The target was uncharacterized protein slr1565 from Synechocystis sp.

Target sequence: MLQLTPSAAQEIKRLQHSRQLTRHHFRLAVRPGGCAGWLYHLDFVPEITADDLEYESGGVTVLVDSQSAGYLHNLKLDYAEDLMGGGFRFTNPNAAQVCSCSLSFAPNLEKNL

Starting antibody Fv, numbered sequentially along each chain: VH: EVQLVQSGAEVKKPGASVKVSCKASGYTFTDYEIHWVRQAPGQGLEWIGGIDPEDGSKVYRRKFQGRVTMTADTSTSTVYMELSSLRSEDTAVYYCARLDETRSFDVWGQGTLVTVSS VL: DVQVTQSPSSLSASVGDRVTITCRSSQSLISINGKNLLSWYLHKPGKAPQLLIYEASNRFSGVPDRFSGSGSGTDFTLTISSLQPEDFATYYCMQSWSGGPTFGQGTKVEIK

All structures and binding outcomes below were computed predictions, not experimental measurements.

## Mutant 1

The light-chain edit p.Gly99Tyr replaced a CDR-L3 glycine whose backbone hydrogen-bonded to that of target Ser66. The modelled interaction became weaker, and the starting Fv remained the working design. The tyrosine lay against target Met1, Tyr55 and His73 and bonded to the Met1 backbone, but the Ser66 bond and heavy-chain contacts with target Leu53 were lost. The ring probably found room only by shifting the interface.

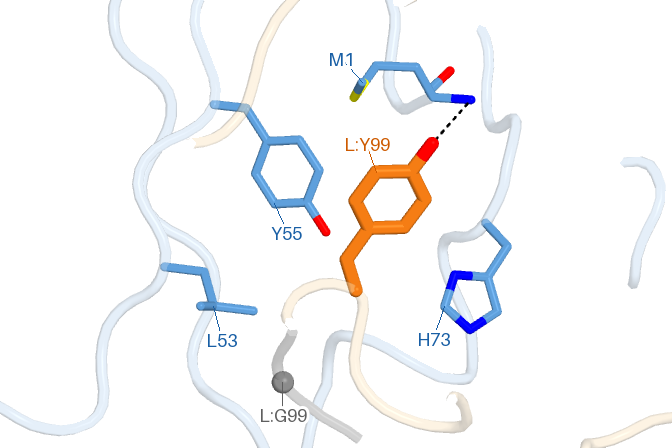
Light-chain p.Gly99Tyr (old side chain gray, new orange), with the old binder overlaid on the new pose, near target Met1, Leu53, Tyr55 and His73 (blue). These views use one predicted model apiece and draw its polar contacts as dashes; the description keeps to bonds found in a majority of the models.

## Mutant 2

Heavy-chain p.Asp55Asn (CDR-H2) was combined with light-chain p.Ser31Asp and p.Ile32Leu (CDR-L1). Asp55 had hydrogen-bonded to target Gln3, Ile32 had rested on target Tyr71 and Asn94, and Ser31 had no lasting contact. The predicted effect was positive, and this became the working design. Leu32 additionally reached target Pro107 and formed backbone hydrogen bonds with Asn108 and Leu109. Asp31 grazed target Leu109, while Asn55 touched Gln3 without the bond. Leucine, which branches farther from the backbone than isoleucine, may have seated the loop better, although this edit was not isolated.

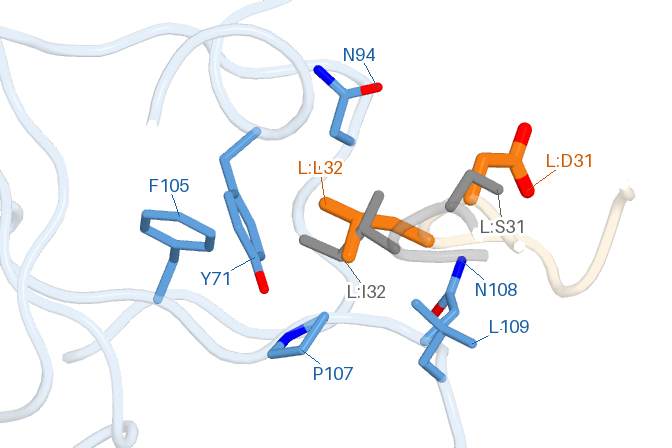
Light-chain p.Ile32Leu and p.Ser31Asp near target Tyr71, Asn94, Pro107, Asn108 and Leu109.

## Mutant 3

The edits were heavy-chain p.Ser57Asn (CDR-H2) and p.Asp100Thr (CDR-H3), with light-chain p.Asp31Ser. Heavy-chain Ser57 had touched target Met1 and hydrogen-bonded to target Ser57; Asp100 had no stable partner, and Asp31 had grazed target Leu109. The modelled interaction weakened slightly, so the mutant was dropped. Asn57 kept the hydrogen bond, and Thr100 and Ser31 made no lasting contact. Loss of the salt bridge between heavy-chain Arg62 and target Glu54 may have contributed, though other mutants tolerated it.

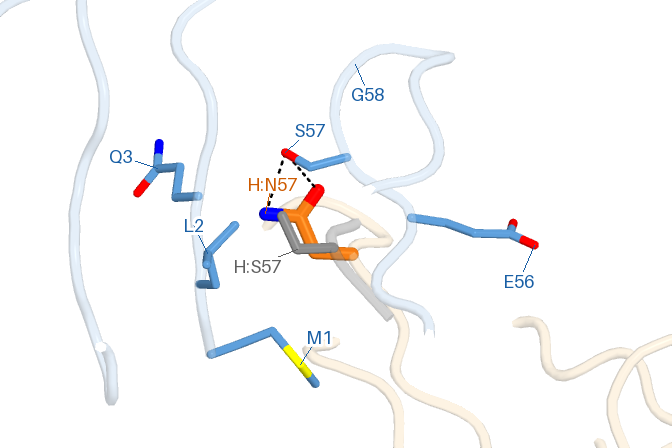
Heavy-chain p.Ser57Asn beside target Met1, Gln3 and Ser57.

## Mutant 4

Heavy-chain p.Ile51Phe and p.Asp52Ser changed CDR-H2 residues touching target Met1, the former only marginally, while light-chain p.Ile30Met changed a noncontacting CDR-L1 residue. The predicted effect was neutral, and the working design stood. Both heavy-chain replacements met Met1 much as before, suggesting that the charge at position 52 was dispensable here. Light-chain Met30 reached target Leu109 without evident benefit.

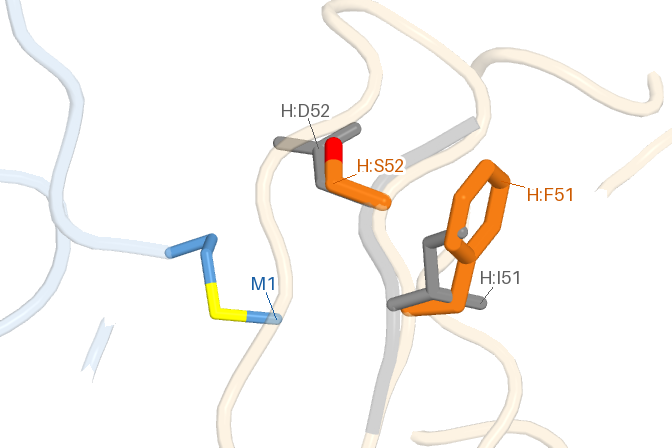
Heavy-chain p.Asp52Ser and p.Ile51Phe beside target Met1.

## Mutant 5

Heavy-chain p.Arg103Tyr (CDR-H3) accompanied light-chain p.Leu32Ile and p.Asn33Ser. Arg103 had leaned on target His73, Leu32 had occupied the target's Tyr71 and Pro107 patch, and Asn33 had hydrogen-bonded to target Asn108. The modelled interaction was about unchanged, and no edit was retained. Tyr103 kept His73 and added a hydrogen bond to target Asn74. Ile32 instead touched target Trp38, Asn94 and Ala95, and both light-chain positions lost their bonds to Asn108. Gains and losses may have cancelled.

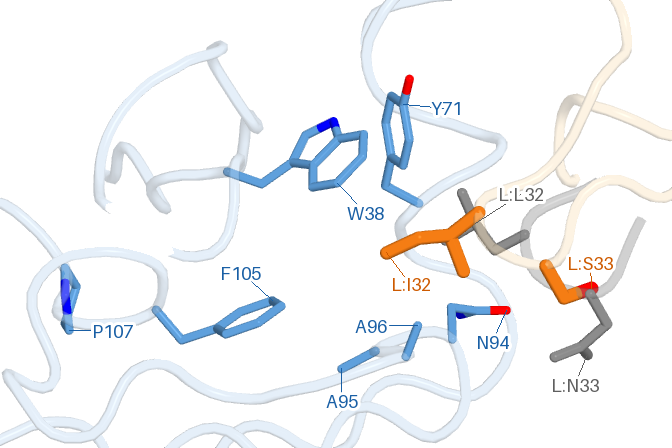
Light-chain p.Leu32Ile and p.Asn33Ser near target Trp38, Tyr71, Asn94 and Ala95.

## Mutant 6

Heavy-chain p.Arg103Tyr recurred with light-chain p.Ile30Val, p.Asp31Ser and p.Leu32Phe. Only Arg103, at target His73, and Leu32, at the Tyr71 patch, had made substantial contact. The predicted effect was strongly negative, and the mutant was discarded. Tyr103 again bonded to target Asn74, while Val30 and Ser31 had no partners. Phe32 covered target Gly70, Tyr71, Asn94 and Pro107 but lacked leucine's backbone bonds, and light-chain Trp97 lost contact with Tyr71. The larger ring may have competed with that tryptophan.

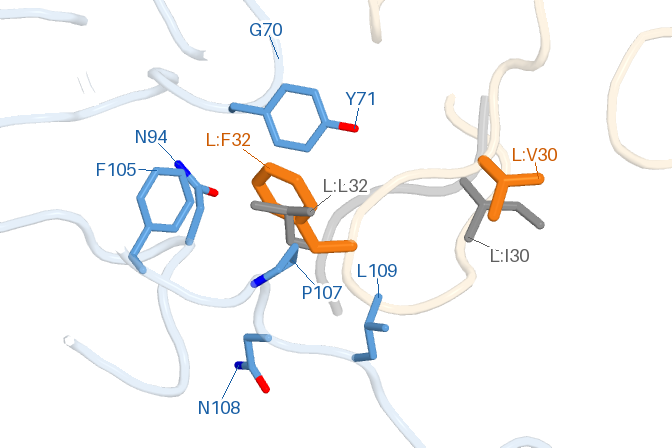
Light-chain p.Leu32Phe and p.Ile30Val near target Gly70, Tyr71, Asn94 and Pro107.

## Mutant 7

Light-chain p.Phe60Ala removed a CDR-L2 ring that had no persistent target contact. The modelled interaction stayed about the same, and the edit was not kept. Alanine also made no contact, so the ring appeared unimportant to the interface.

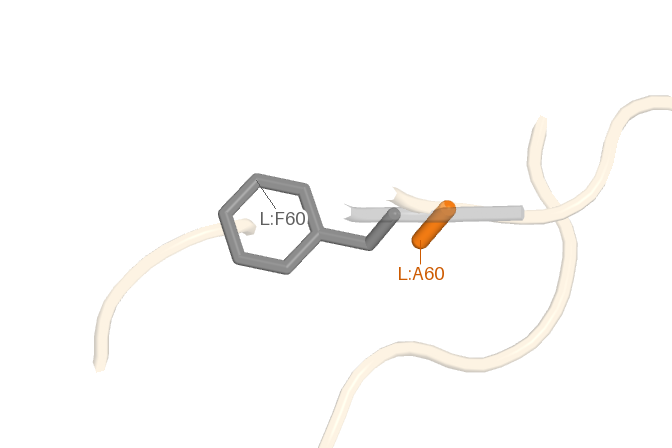
Light-chain p.Phe60Ala, with no target residue close enough to draw.

## Mutant 8

Heavy-chain p.Ser57Asp and p.Glu101Asp were joined by light-chain p.Asn33Ser and p.Leu37Val. Ser57 and Asn33 had hydrogen-bonded to target Ser57 and Asn108, respectively; Glu101 (CDR-H3) and Leu37 (CDR-L1) had no stable partners. A weaker modelled interaction resulted, leaving the working design in place. Asp57 preserved its bond, but none of the other new residues engaged the target, and heavy-chain contacts with target Gln3, Leu53 and Glu54 were lost. The cost could not be assigned to one edit.

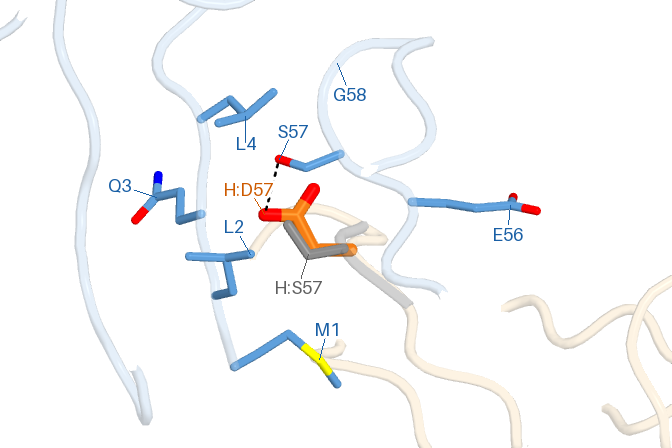
Heavy-chain p.Ser57Asp beside target Met1, Gln3, Glu56 and Ser57.

## Mutant 9

Heavy-chain p.Leu99Tyr enlarged a CDR-H3 residue that had not engaged the target. The predicted effect was negligible, and leucine stayed. The tyrosine merely brushed target His73, probably burying too little surface to matter.

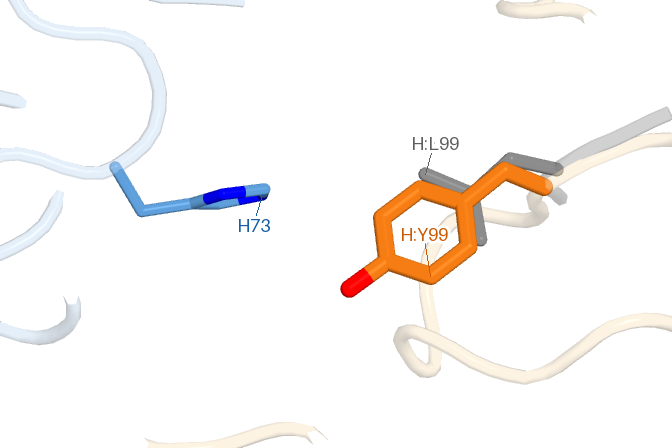
Heavy-chain p.Leu99Tyr near target His73.

## Mutant 10

This mutant carried heavy-chain p.Ser57Asp, p.Asp100Thr and p.Thr102Ser, plus light-chain p.Phe60Ala. Only heavy-chain Ser57 had contacted the target, at Met1 and Ser57. The modelled interaction grew stronger, and all four edits entered the working design. Asp57 lay against target Ser57 and hydrogen-bonded to it, while the others remained out of contact. These contacts did not explain the gain. Because Asp57 had also appeared in the unfavorable mutant 8, and Ala60 alone had been neutral, an indirect effect of the CDR-H3 edits at 100 and 102 was plausible but unproven.

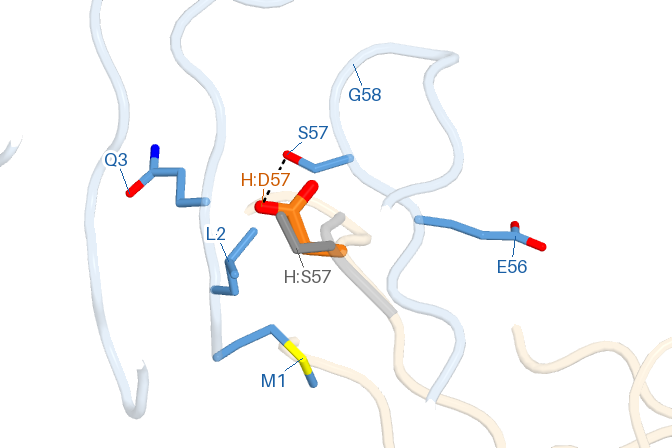
Heavy-chain p.Ser57Asp near target Met1, Glu56 and Ser57.

## Mutant 11

Heavy-chain p.Arg103Tyr was combined with light-chain p.Leu32Phe, p.Ser96Thr and p.Pro101Ala. Arg103 had hydrogen-bonded to target His73, and Leu32 had held the Tyr71 patch and Asn108 backbone; in CDR-L3, Ser96 had grazed His73 and Pro101 had no partner. The modelled interaction became far weaker, and nothing was carried forward. Tyr103 bonded to target Asn74, the Thr96 backbone bonded to His73, and Ala101 remained unengaged. Phe32 added target Trp38 and Phe105 but lost the Asn108 bond, and light-chain Lys35 approached the like-charged target Lys111. As in mutant 6, phenylalanine may have displaced CDR-L1, although Tyr103 accompanied it both times.

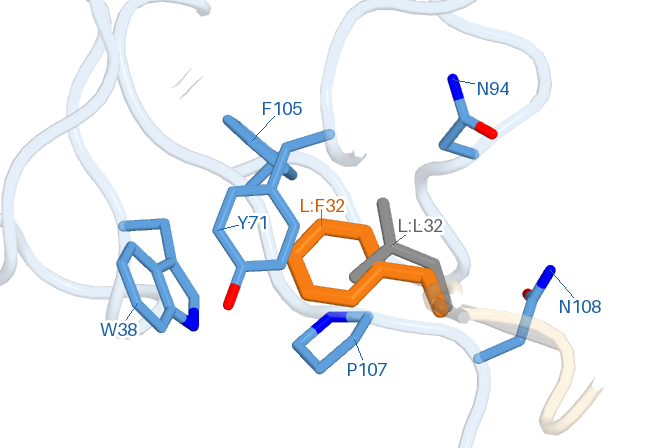
Light-chain p.Leu32Phe among target Trp38, Tyr71, Asn94, Phe105 and Pro107.

## Mutant 12

Heavy-chain p.Ser102Thr and light-chain p.Asp31Ser and p.Leu32Ile restored three starting residues. Of those replaced, only Leu32 had engaged the target, at Tyr71, Asn94, Pro107 and Asn108. The predicted effect was negative, and the reversions were rejected. Ile32 kept similar partners and added target Ala95, while Ser31 brushed Leu109. Light-chain Trp97, however, lost its backbone bond to target His73, suggesting that loop placement mattered more than extra contact.

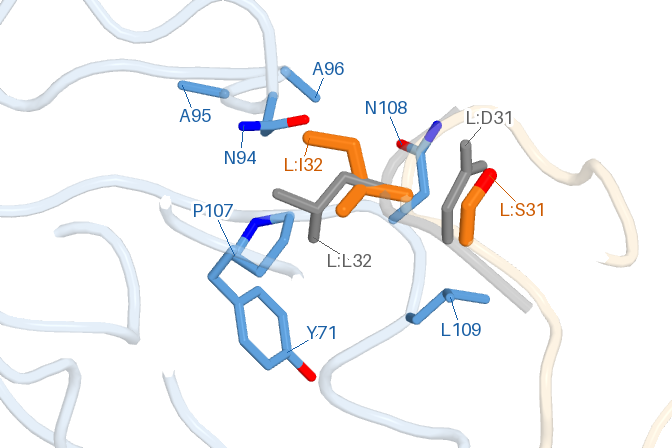
Light-chain p.Leu32Ile and p.Asp31Ser near target Tyr71, Asn94, Ala95, Pro107 and Leu109.

## Mutant 13

Light-chain p.Gly34Thr added a side chain at a CDR-L1 position without a target partner. No appreciable change in the modelled interaction followed, and glycine was retained. Threonine formed no lasting contact and appeared simply to be tolerated.

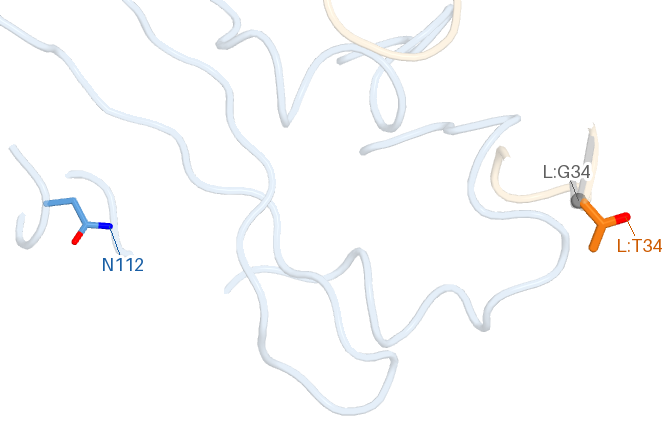
Light-chain p.Gly34Thr near target Asn112.

## Mutant 14

The heavy chain received p.Asp57Asn, p.Glu101Asp and p.Ser102Thr. Asp57 had hydrogen-bonded to target Ser57, whereas the CDR-H3 pair had no stable contacts. The modelled interaction weakened, and the edits were dropped. Asn57 kept the bond, but heavy-chain Arg103 and light-chain Trp97 both lost hydrogen bonds to target His73. Although still out of contact, the edited CDR-H3 residues may have altered how their loop presented Arg103.

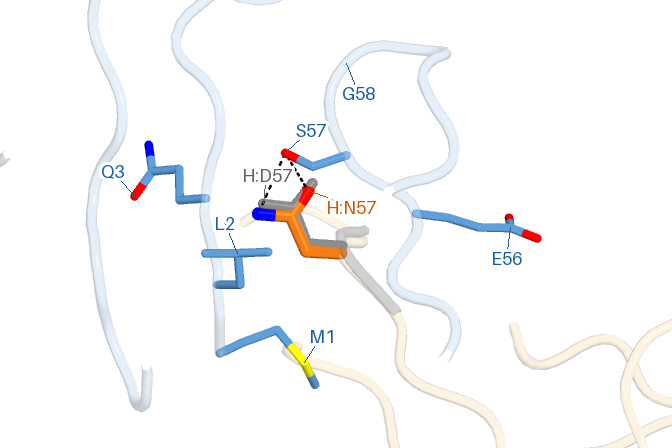
Heavy-chain p.Asp57Asn beside target Met1, Glu56 and Ser57.

## Mutant 15

Light-chain p.Pro101Gly replaced a CDR-L3 proline that had no lasting target contact. The predicted effect was slightly positive, and the edit joined the working design. Glycine made no contact itself, but light-chain Val2 and Gln27 reached target Ser66 and Gln67, and the light-chain Ser96 backbone bonded to target His73. In exchange, light-chain Ser98 and Gly99 lost their bonds to Ser66. Greater backbone freedom probably let the loop settle differently.

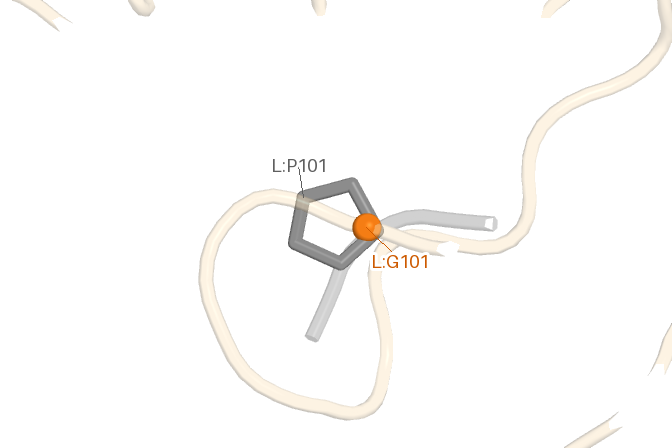
Light-chain p.Pro101Gly, with no target residue within drawing range.

## Mutant 16

Light-chain p.Ala60His revisited the noncontacting CDR-L2 position. The predicted effect was neutral, and alanine stayed. Histidine likewise remained clear of the target, consistent with a site too distant for its side chain to matter much.

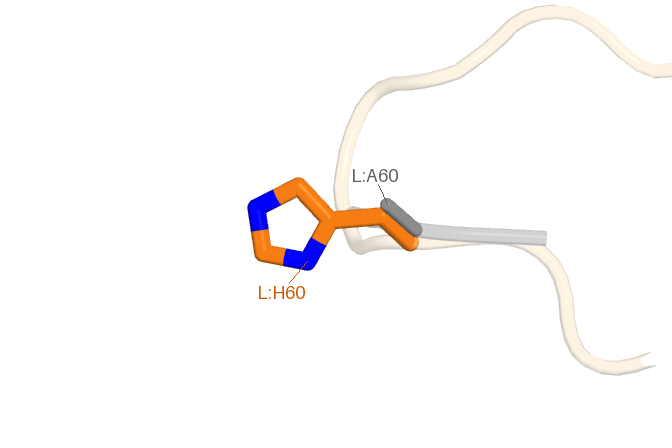
Light-chain p.Ala60His, with no target residue near enough to show.

## Mutant 17

Heavy-chain p.Lys58Gln altered a CDR-H2 residue whose backbone paired with that of target Glu56. The modelled interaction was essentially unchanged, as was the working design. Glutamine preserved the pairing and also rested against Glu56. A main-chain bond to this target strand presumably accommodated either side chain.

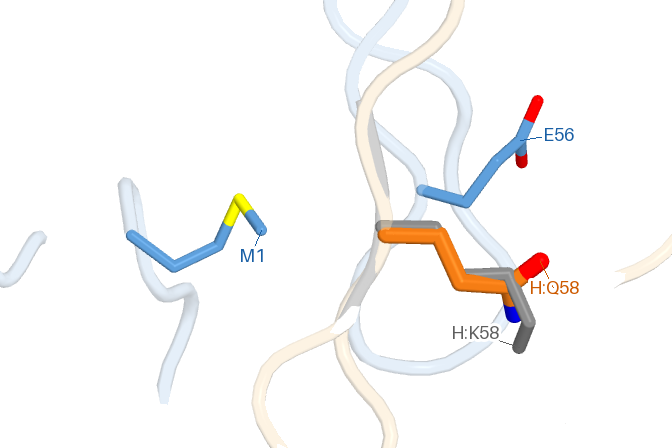
Heavy-chain p.Lys58Gln near target Met1 and Glu56.

## Mutant 18

Heavy-chain p.Ser102Thr came with light-chain p.Asp31Ser, p.Leu37Val and p.Ala60His. Among the old residues, only Leu37 had even grazed the target, at His73. The predicted effect was negligible, and none was adopted. Val37 lost that marginal contact, while light-chain residues 31 to 33 gained contacts around target Gln97 and Val98. This tolerance hinted that light-chain Ile32, absent here, had contributed to the decline in mutant 12, although the backgrounds differed.

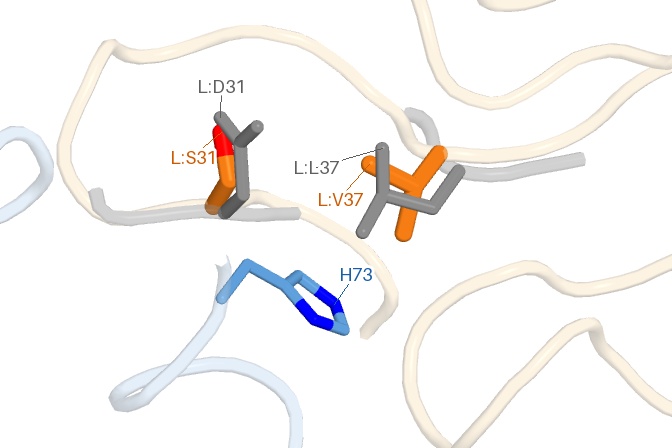
Light-chain p.Asp31Ser and p.Leu37Val, shown with target His73.

## Mutant 19

Heavy-chain p.Glu33His (CDR-H1) and p.Lys58Asn were combined with light-chain p.Gln27His and p.Asn33Gln. Glu33 and Lys58 had hydrogen-bonded to the backbones of target Met1 and Glu56, Gln27 had touched target Gln67, and Asn33 had bonded to target Asn108. The modelled interaction became much weaker, and the mutant was discarded. No reliable binding arrangement emerged, so new contacts could not be read. Removing an acidic group beside the target's amino terminus was one possible cause, but no edit was isolated.

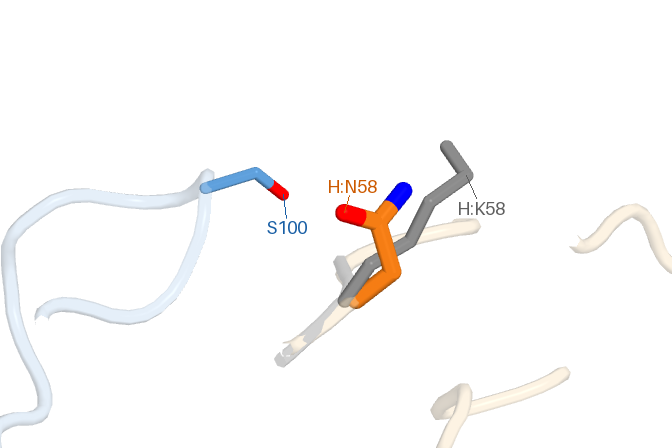
Heavy-chain p.Lys58Asn, with the old binder overlaid on the new pose, near target Ser100.

## The resulting design

Mutant 15 was the best design overall, with a modelled interaction far stronger than that of the starting Fv. It carried heavy-chain p.Asp55Asn, p.Ser57Asp, p.Asp100Thr and p.Thr102Ser, and light-chain p.Ser31Asp, p.Ile32Leu, p.Phe60Ala and p.Pro101Gly.

Final sequence: VH: EVQLVQSGAEVKKPGASVKVSCKASGYTFTDYEIHWVRQAPGQGLEWIGGIDPENGDKVYRRKFQGRVTMTADTSTSTVYMELSSLRSEDTAVYYCARLTESRSFDVWGQGTLVTVSS VL: DVQVTQSPSSLSASVGDRVTITCRSSQSLIDLNGKNLLSWYLHKPGKAPQLLIYEASNRASGVPDRFSGSGSGTDFTLTISSLQPEDFATYYCMQSWSGGGTFGQGTKVEIK

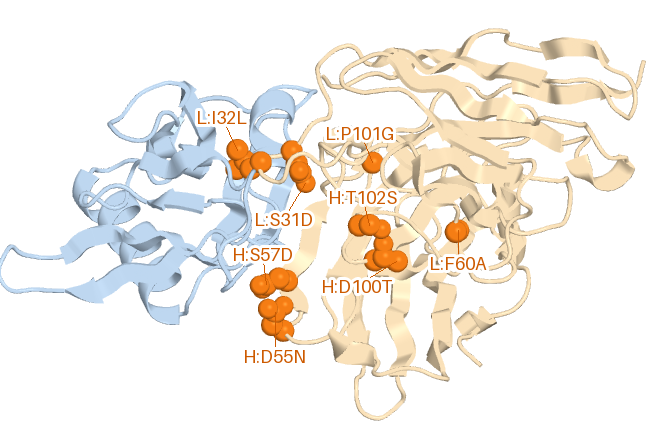
The whole final complex, with the target pale blue, the binder pale orange and side chains differing from the start as orange spheres.

In the light chain, the predictions favored designs with leucine at position 32, a medium-sized hydrophobic residue that met target Tyr71, Asn94, Phe105 and Pro107 while its backbone paired with Asn108 and Leu109. Light-chain Trp97, never varied, supplied an aromatic surface against target Gly70 and Tyr71. Glycine was preferred to tyrosine at light-chain position 99 and, slightly, to proline at 101.

In the heavy chain, the favored designs kept Glu33 at target Met1, a small hydrogen-bonding residue at 57 facing target Ser57, and backbone pairing from positions 58 and 60 to target Glu56 and Glu54. Heavy-chain Arg62 and Arg103 engaged target Glu54 and His73, although neither the salt bridge nor arginine at 103 appeared indispensable.

The predictions disfavored combinations containing light-chain Phe32, heavy-chain Asn57 or heavy-chain Asp101, as well as the joint replacement of polar contacts in mutant 19; none of those edits was tested alone. Single edits at light-chain positions 34 and 60 and heavy-chain positions 58 and 99 made little predicted difference.